# Mutating a nanobody against a Eubacteriales ferredoxin

The starting design is a 117-residue nanobody with no reliably predicted position on its target, a ferredoxin from Eubacteriales. All structures and verdicts on binding here come from computation rather than measurement.

Target sequence: MKMNRNEMEALYAFGCPNLKATVERLRMVAALAPDPVAKKLFYMFSVKLSAEGVERWYRCFYCKLRVLKNYKC

Starting nanobody: QVQLQESGGGLVQAGGSLRLSCAASGSISDFAYMGWYRQAPGKQRELVAVILGGSTIYADSVKGRFTISRDNAKNTVYLQMDSLRPEDTAVYYCNAARRDSSLKWYWGQGTQVTVSS

Folding the sequences together gives this model.
Amino acid sequence: MKMNRNEMEALYAFGCPNLKATVERLRMVAALAPDPVAKKLFYMFSVKLSAEGVERWYRCFYCKLRVLKNYKC
Amino acid sequence: QVQLQESGGGLVQAGGSLRLSCAASGSISDFAYMGWYRQAPGKQRELVAVILGGSTIYADSVKGRFTISRDNAKNTVYLQMDSLRPEDTAVYYCNAARRDSSLKWYWGQGTQVTVSS
């Protein structure tokens, strides 16, 4: 699965190590987002993360994303 | 609580430029989502521009004319508006969401932009 830049930023902003919890957070953020563009971004990304097989790599990917962001000043 | 205060609005002739500022209480590096929205009389509030982390998103109607940016040292988000048109007339609102407060959206009080033909 490939993520675009907006999806990676959304994951860093609102995600957590637990895939199911991240999907739930993105759907809540989408419900509360102030406009249709933001709603679509967050909702569609939650659907993308719900695809079969994502649970196998998600936590490792998320932890790498957090380390990389923290490593950059 | 986060407080957002817009400034820089005013009256300008078509083809002119304005720069809007949104000052935040606290560091804007804590915001995952910072944006500008506008609402014309009788219309729904609509997206103008957003910074999501390190990327930007623009409404089609403003692409190439408006630029969103941020200055972390000044805790301020900017909207540079060039080639202004009468249809850009609206109250412009800054909004933000913190990384750690994903369920809360913070809004400024708005600044009026009026573009005369």
């Amino acid at each position: 699965m490939k993520m675009n830049r907006n999806e990676m930023e959304a994951l860093y902003a609102f995600g957590c190590p637990n895939l199911k919890a991240t999907v739930e957070r993105l759907r809540m953020v989408a419900a509360l987002a102030p406009d249709p563009v933001a709603k679509k971004l967050f909702y569609m990304f939650s659907v993308k993360l719900s695809a079969e097989g994502v649970e196998r790599w998600y936590r490792c990917f998320y932890c790498k994303l957090r380390v990389l962001k923290n490593y950059k000043c | 609580q986060v407080q957002l205060q817009e400034s820089g609005g005013g009256l300008v002739q078509a083809g002119g430029s304005l720069r809007l500022s949104c000052a935040a209480s606290g560091s804007i590096s804590d915001f995952a989502y910072m944006g500008w929205y506008r609402q014309a009389p009788g219309k729904q509030r609509e997206l103008v521009a957003v910074i999501l982390g390190g990327s930007t998103i623009y409404a089609d109607s403003v692409k190439g004319r408006f630029t969103i940016s941020r200055d972390n040292a000044k805790n301020t988000v900017y909207l540079q508006m060039d080639s202004l048109r009468p249809e850009d007339t609206a109250v412009y609102y800054c909004n933000a969401a913190r990384r750690d407060s994903s369920l809360k959206w913070y809004w400024g009080q708005g600044t009026q932009v009026t573009v005369s033909s």

Residues are numbered sequentially along each chain, without an antibody numbering scheme. Mutations lie in the nanobody's binding loops, CDR1 to CDR3. Each design is built from and compared with the reference, the best design so far.

## Ser55Gln and Ser102Tyr

Combining Ser55Gln in CDR2 with Ser102Tyr in CDR3 gives a predicted loss. Both replace a small polar side chain with a larger one, but neither this design nor the start docks reliably, so contacts cannot explain the result.

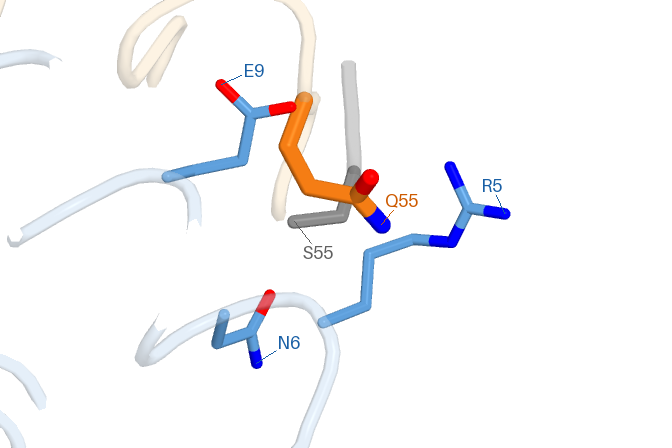
Ser55Gln near target Arg5, Asn6 and Glu9, with the old side chain gray, the new one orange and target residues blue. Here and below, any dashes link polar atoms that lie close in one sampled model; the text follows the consensus of the predictions, so the two can differ.

## Arg98Lys and Ser102Asp

Arg98Lys and Ser102Asp, both in CDR3, leave predicted binding about the same. One preserves a positive charge and the other adds a negative one. The placement stays uncertain, and neither is kept.

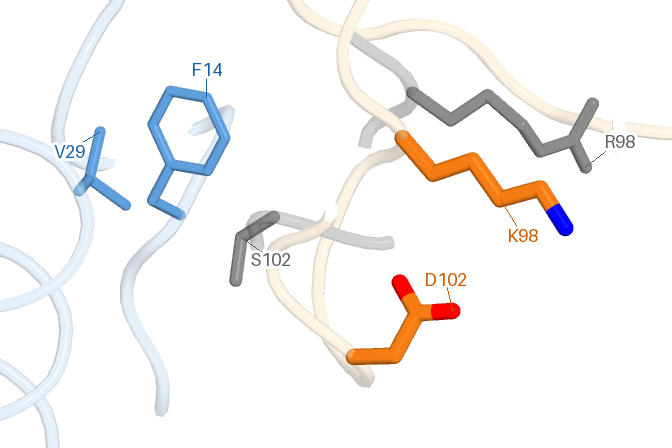
Arg98Lys and Ser102Asp with target Phe14 and Val29.

## Gly53Ala, Arg99Val and Trp105Tyr

Gly53Ala in CDR2, with Arg99Val and Trp105Tyr in CDR3, makes a poorer predicted binder. The design gives up a flexible glycine, a charge and some aromatic surface, but without a dependable pose the cause remains open.

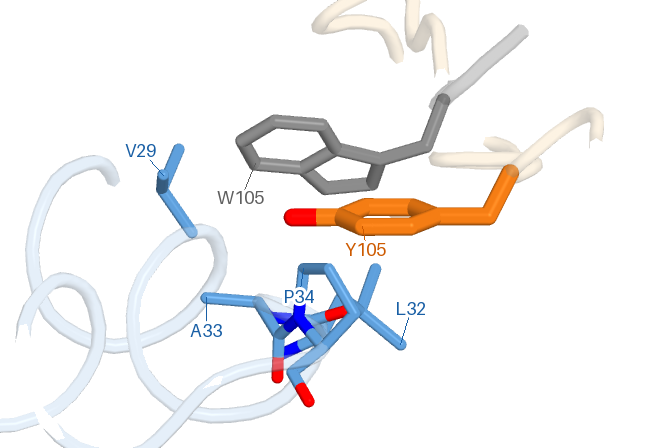
Trp105Tyr with target Val29, Leu32, Ala33 and Pro34.

## Gly53Tyr and Ala97Trp

A predicted loss follows from Gly53Tyr in CDR2 and Ala97Trp in CDR3. Putting large aromatic rings at these two small positions yields no settled interface to interpret. The start remains the reference.

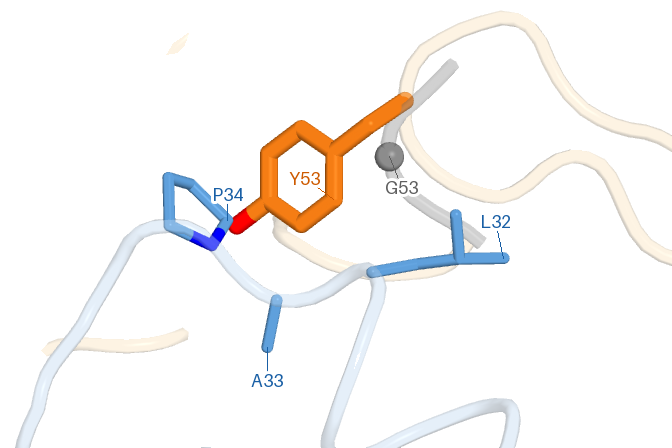
Gly53Tyr with target Leu32, Ala33 and Pro34, the old binder laid onto the new pose.

## Ala97Leu

Ala97Leu alone produces a predicted gain and becomes the reference. The nanobody now has a defined pose, with Leu97 resting against Phe14 and Val29, both in target helices. Leucine plausibly reaches a hydrophobic patch that alanine is too short to cover. The earlier tryptophan may have been too bulky, although it was not tested alone.

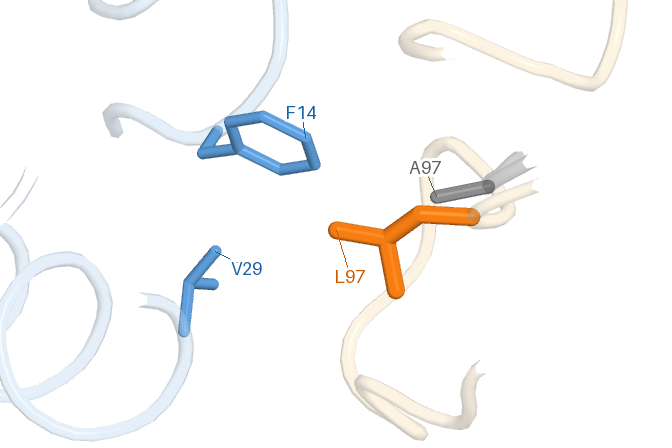
Ala97Leu with target Phe14 and Val29.

## Leu97Ala, Arg98Ser and Lys104Glu

The CDR3 mutations Leu97Ala, Arg98Ser and Lys104Glu cause a large predicted loss, and the pose becomes uncertain again. In the reference, Arg98 only grazes target Phe14 and Lys104 has no consistent partner. Removing leucine from the hydrophobic patch is therefore the likeliest cause, though the shift toward negative charge may contribute.

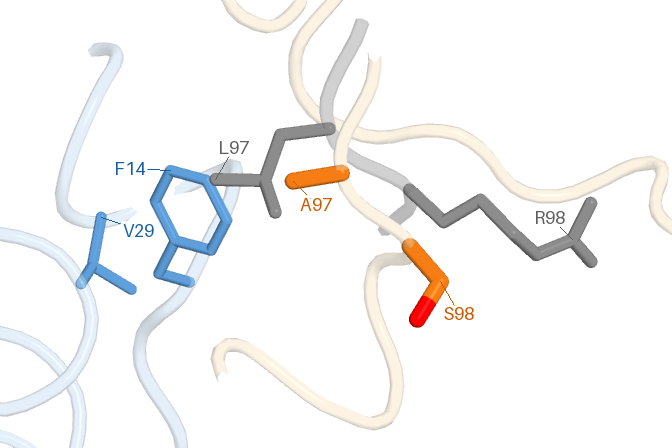
Leu97Ala and Arg98Ser with target Phe14 and Val29.

## Tyr33Phe, Ser55Asp and Leu103Lys

With Tyr33Phe, Ser55Asp and Leu103Lys, one in each loop, the nanobody is a far poorer predicted binder and cannot be placed reliably. In the reference, Tyr33 meets target Ala38 and Phe42, Ser55 lies against target Arg5 and hydrogen-bonds to Asn6, and Leu103 covers target Met28 and Val29. Lysine's charge may suit that nonpolar surface badly, and aspartate cannot donate a hydrogen bond as serine can, but the effects are not separated.

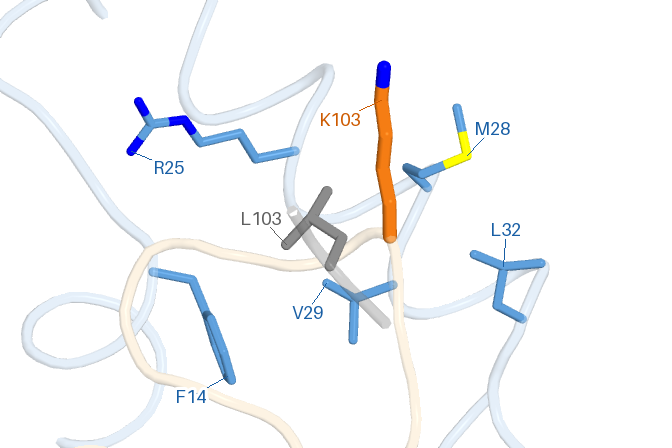
Leu103Lys with target Phe14, Arg25, Met28, Val29 and Leu32, the variant laid onto the earlier design's pose.

## Arg99Ser and Leu103Pro

Arg99Ser and Leu103Pro in CDR3 make a better predicted binder, and both enter the reference. Arg99 lay against target Tyr12, whereas serine only brushes Ala13 and Phe14. Proline keeps leucine's contact with target Val29 but not Met28.

Elsewhere, the nanobody's Trp105 moves its hydrogen bond from the backbone of target Leu32 to that of Val29 and settles against Val29 and Phe42. Nanobody Ala32 and Tyr33 lose their packing against target Phe14 and Ala38, respectively. Proline restricts the backbone, so the gain may reflect a reseated loop, although neither mutation can be credited alone.

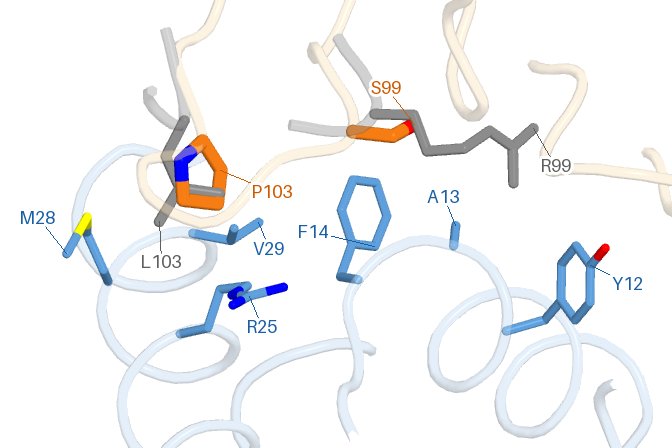
Leu103Pro and Arg99Ser with target Tyr12, Ala13, Phe14, Arg25, Met28 and Val29.

## Gly53Arg and Ser101Ala

Pairing Gly53Arg in CDR2 with Ser101Ala in CDR3 brings a large predicted loss. Gly53 and Ser101 had only marginal contact with target Glu9 and Arg25, respectively, and such light contacts do not explain why the pose is lost.

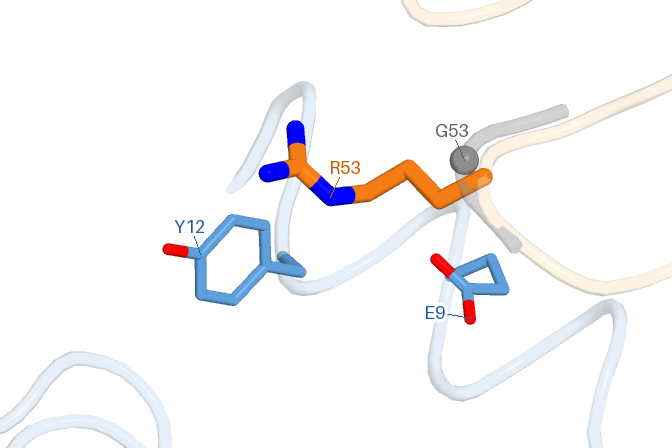
Gly53Arg with target Glu9 and Tyr12.

## Tyr33Trp and Gly53Arg

Tyr33Trp in CDR1, together with Gly53Arg, gives a poorer predicted binder. Tryptophan extends tyrosine's contact with target Phe42 to Ala38 and Leu41, while arginine lies along target Glu9 and Tyr12. Nanobody Ala32 and Ser99 also close in on target Phe14 and Ala13, respectively. The added contacts do not account for the loss, and show that touching more of the target need not improve a design.

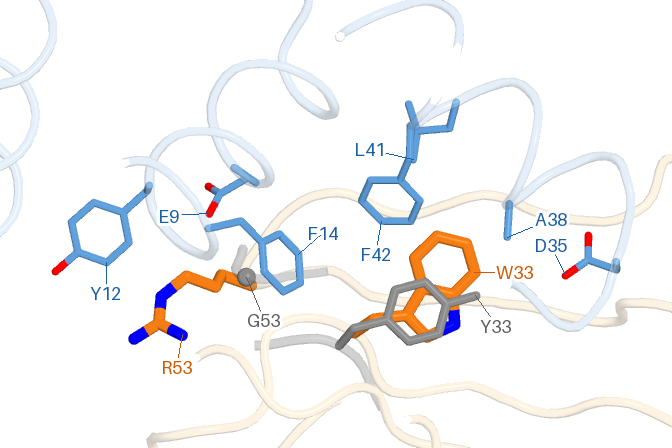
Tyr33Trp and Gly53Arg with target residues including Glu9, Tyr12, Ala38, Leu41 and Phe42.

## Ala32Val and Gly53Arg

A large predicted loss accompanies Ala32Val in CDR1 and Gly53Arg. Ala32 sat against target Ala13 and Gly53 skimmed Glu9, but the new design has no dependable placement. Enlarging two residues that face the same helix may crowd it in this version of the nanobody.

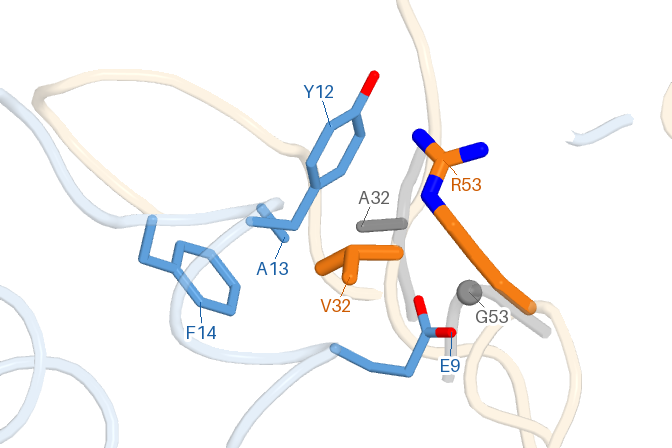
Ala32Val and Gly53Arg with target Glu9, Tyr12, Ala13 and Phe14.

## Ala32Val and Ser101Ala

Ala32Val with Ser101Ala yields a far poorer predicted binder. The old contacts with target Ala13 and, faintly, Arg25 give way to an unresolved pose. Every pairing of Ala32Val, Gly53Arg and Ser101Ala thus fares badly on this reference, so no single mutation explains all three losses.

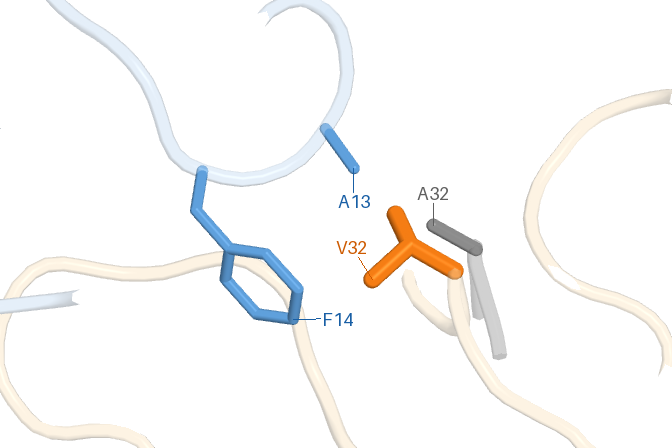
Ala32Val with target Ala13 and Phe14.

## Leu52Phe and Ser99Val

Leu52Phe in CDR2 and Ser99Val in CDR3 result in a predicted loss. Phenylalanine retains leucine's contacts with target Asn6, Glu9 and Ala10 and adds Leu41 and Phe42, while valine sits more firmly on target Ala13. Nanobody Tyr33 and Trp105 reach target Ala38, and the Ser101 backbone bonds to target Arg25.

However, nanobody Ala32 and Ile57 lose their packing against target Ala13 and Asn6, and the Gly54 backbone loses its hydrogen bond to target Glu9. The added bulk may shift the nanobody along this first helix unfavorably.

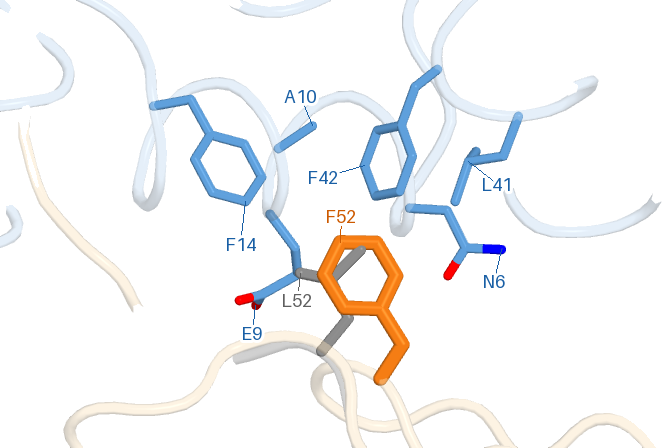
Leu52Phe with target Asn6, Glu9, Ala10, Phe14, Leu41 and Phe42.

## Tyr33Phe and Asp100Ser

The design carrying Tyr33Phe in CDR1 and Asp100Ser in CDR3 is a poorer predicted binder. Phenylalanine still meets target Phe42. Serine, like aspartate, only grazes target Arg25, and also brushes Ala13 and Phe14. Losing tyrosine's hydroxyl or a negative charge near that arginine could matter, but the contacts give no clear answer.

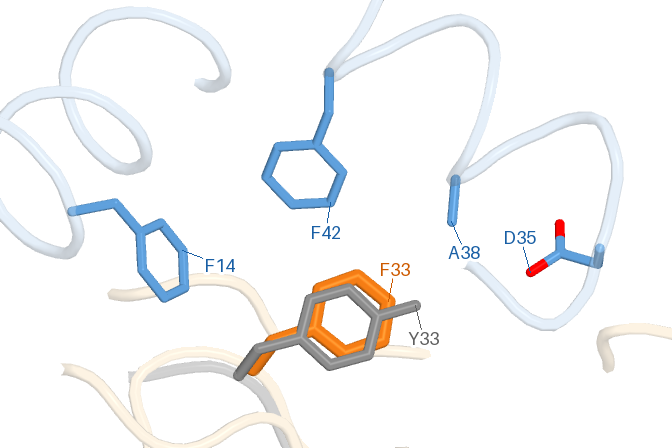
Tyr33Phe with target Phe14, Asp35, Ala38 and Phe42.

## Phe31Ile, Tyr33Trp and Gly53Arg

Phe31Ile and Tyr33Trp in CDR1, with Gly53Arg in CDR2, deliver a predicted gain, and all three are kept. Trp33 adds target Ala38 to the Phe42 contact. Where glycine offered little, Arg53 stretches along target Glu9, Tyr12 and Ala13 and forms a salt bridge with the glutamate. Nanobody Ser99 replaces Ala32 against target Ala13, while Leu52 loses its packing against target Asn6 and Gly54 its bond to Glu9.

Only Phe31Ile distinguishes this design from the earlier Tyr33Trp and Gly53Arg pair, so it makes the difference in this setting. Neither residue at position 31 consistently touches the target, which suggests an indirect effect, perhaps through loop shape.

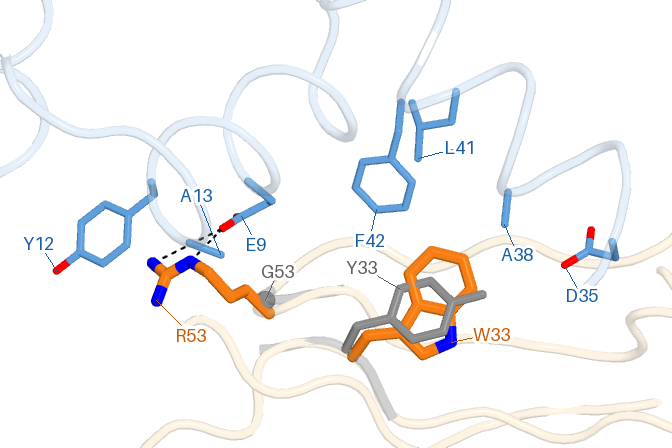
Tyr33Trp and Gly53Arg with target residues including Glu9, Tyr12, Ala13, Ala38 and Phe42.

## Ala32Val and Ser102Ile

Adding Ala32Val in CDR1 and Ser102Ile in CDR3 makes a better predicted binder, which becomes the reference. Valine fits against target Ala13 and Phe14, which alanine by now scarcely reached. Position 102 has no stable target contact before or after, but the backbones of nanobody Ser99 and Ser101 gain hydrogen bonds to target Arg25 as Ser99 eases off Ala13.

Valine appeared in two large predicted losses earlier, so the intervening mutations may have made room for it. Ile102 could also contribute by reshaping CDR3.

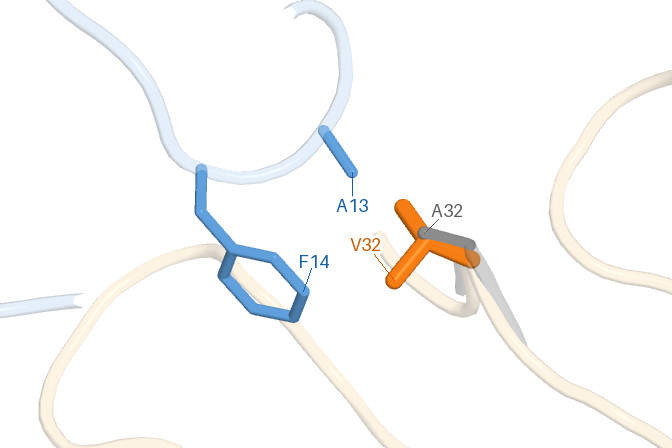
Ala32Val with target Ala13 and Phe14.

## Ser101Ala

Ser101Ala alone leaves predicted binding essentially unchanged and is not kept. The backbone hydrogen bond to target Arg25 fades to a light touch, suggesting that neither this bond nor the serine hydroxyl is essential here.

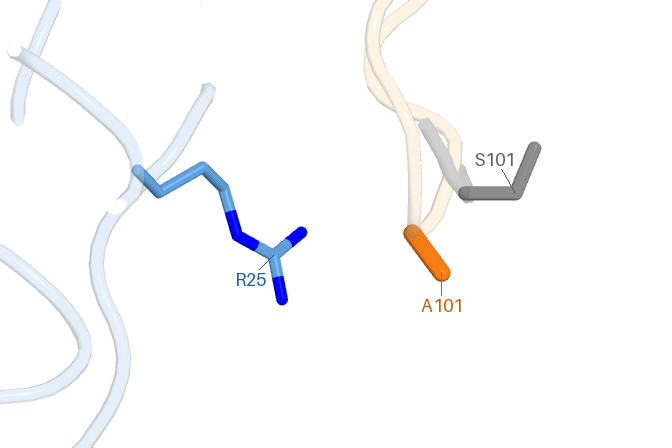
Ser101Ala with target Arg25.

## The accumulated mutations

The best design carries Phe31Ile, Ala32Val, Tyr33Trp, Gly53Arg, Ala97Leu, Arg99Ser, Ser102Ile and Leu103Pro. It is a far better predicted binder than the start, and its interface is modelled with confidence.

Final nanobody: QVQLQESGGGLVQAGGSLRLSCAASGSISDIVWMGWYRQAPGKQRELVAVILRGSTIYADSVKGRFTISRDNAKNTVYLQMDSLRPEDTAVYYCNALRSDSIPKWYWGQGTQVTVSS

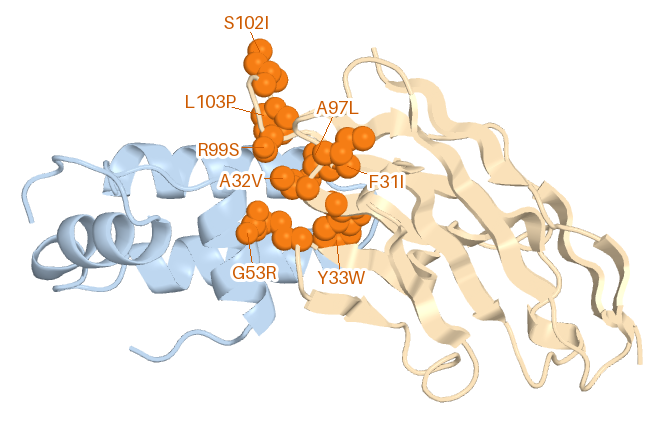
The final complex, with the target pale blue, the binder pale orange and side chains that differ from the start as orange spheres.

The predictions favor nonpolar cover for the target surface around Phe14, Met28 and Val29. Nanobody Leu97, the one mutation to improve a reference on its own, shares this region with Val32 and Pro103. A small serine at 99 also lies against target Phe14, and the CDR3 backbone accepts hydrogen bonds from target Arg25.

Along the target's first helix, they favor mixed chemistry in CDR2: Leu52 and Ile57 for packing, Gly54 and Ser55 for hydrogen bonds to target Arg5 and Asn6, and Arg53 opposite Glu9. Aromatic residues carry much of the remainder, with Trp33 on target Ala38 and Phe42, and Trp105 along target Leu32 to Pro34. The nanobody's framework adds Tyr37, Leu47 and Trp107 around target Pro34, Asp35 and Val37.

The predictions discourage alanine at 97, lysine at 103, glutamine or aspartate at 55, and phenylalanine at 33 or 52, although most of these warnings rest on combined mutations. They also make extra bulk conditional on its surroundings: Trp33 and Arg53 are favored only alongside Ile31, and Val32 only once those three are present and Ile102 accompanies it.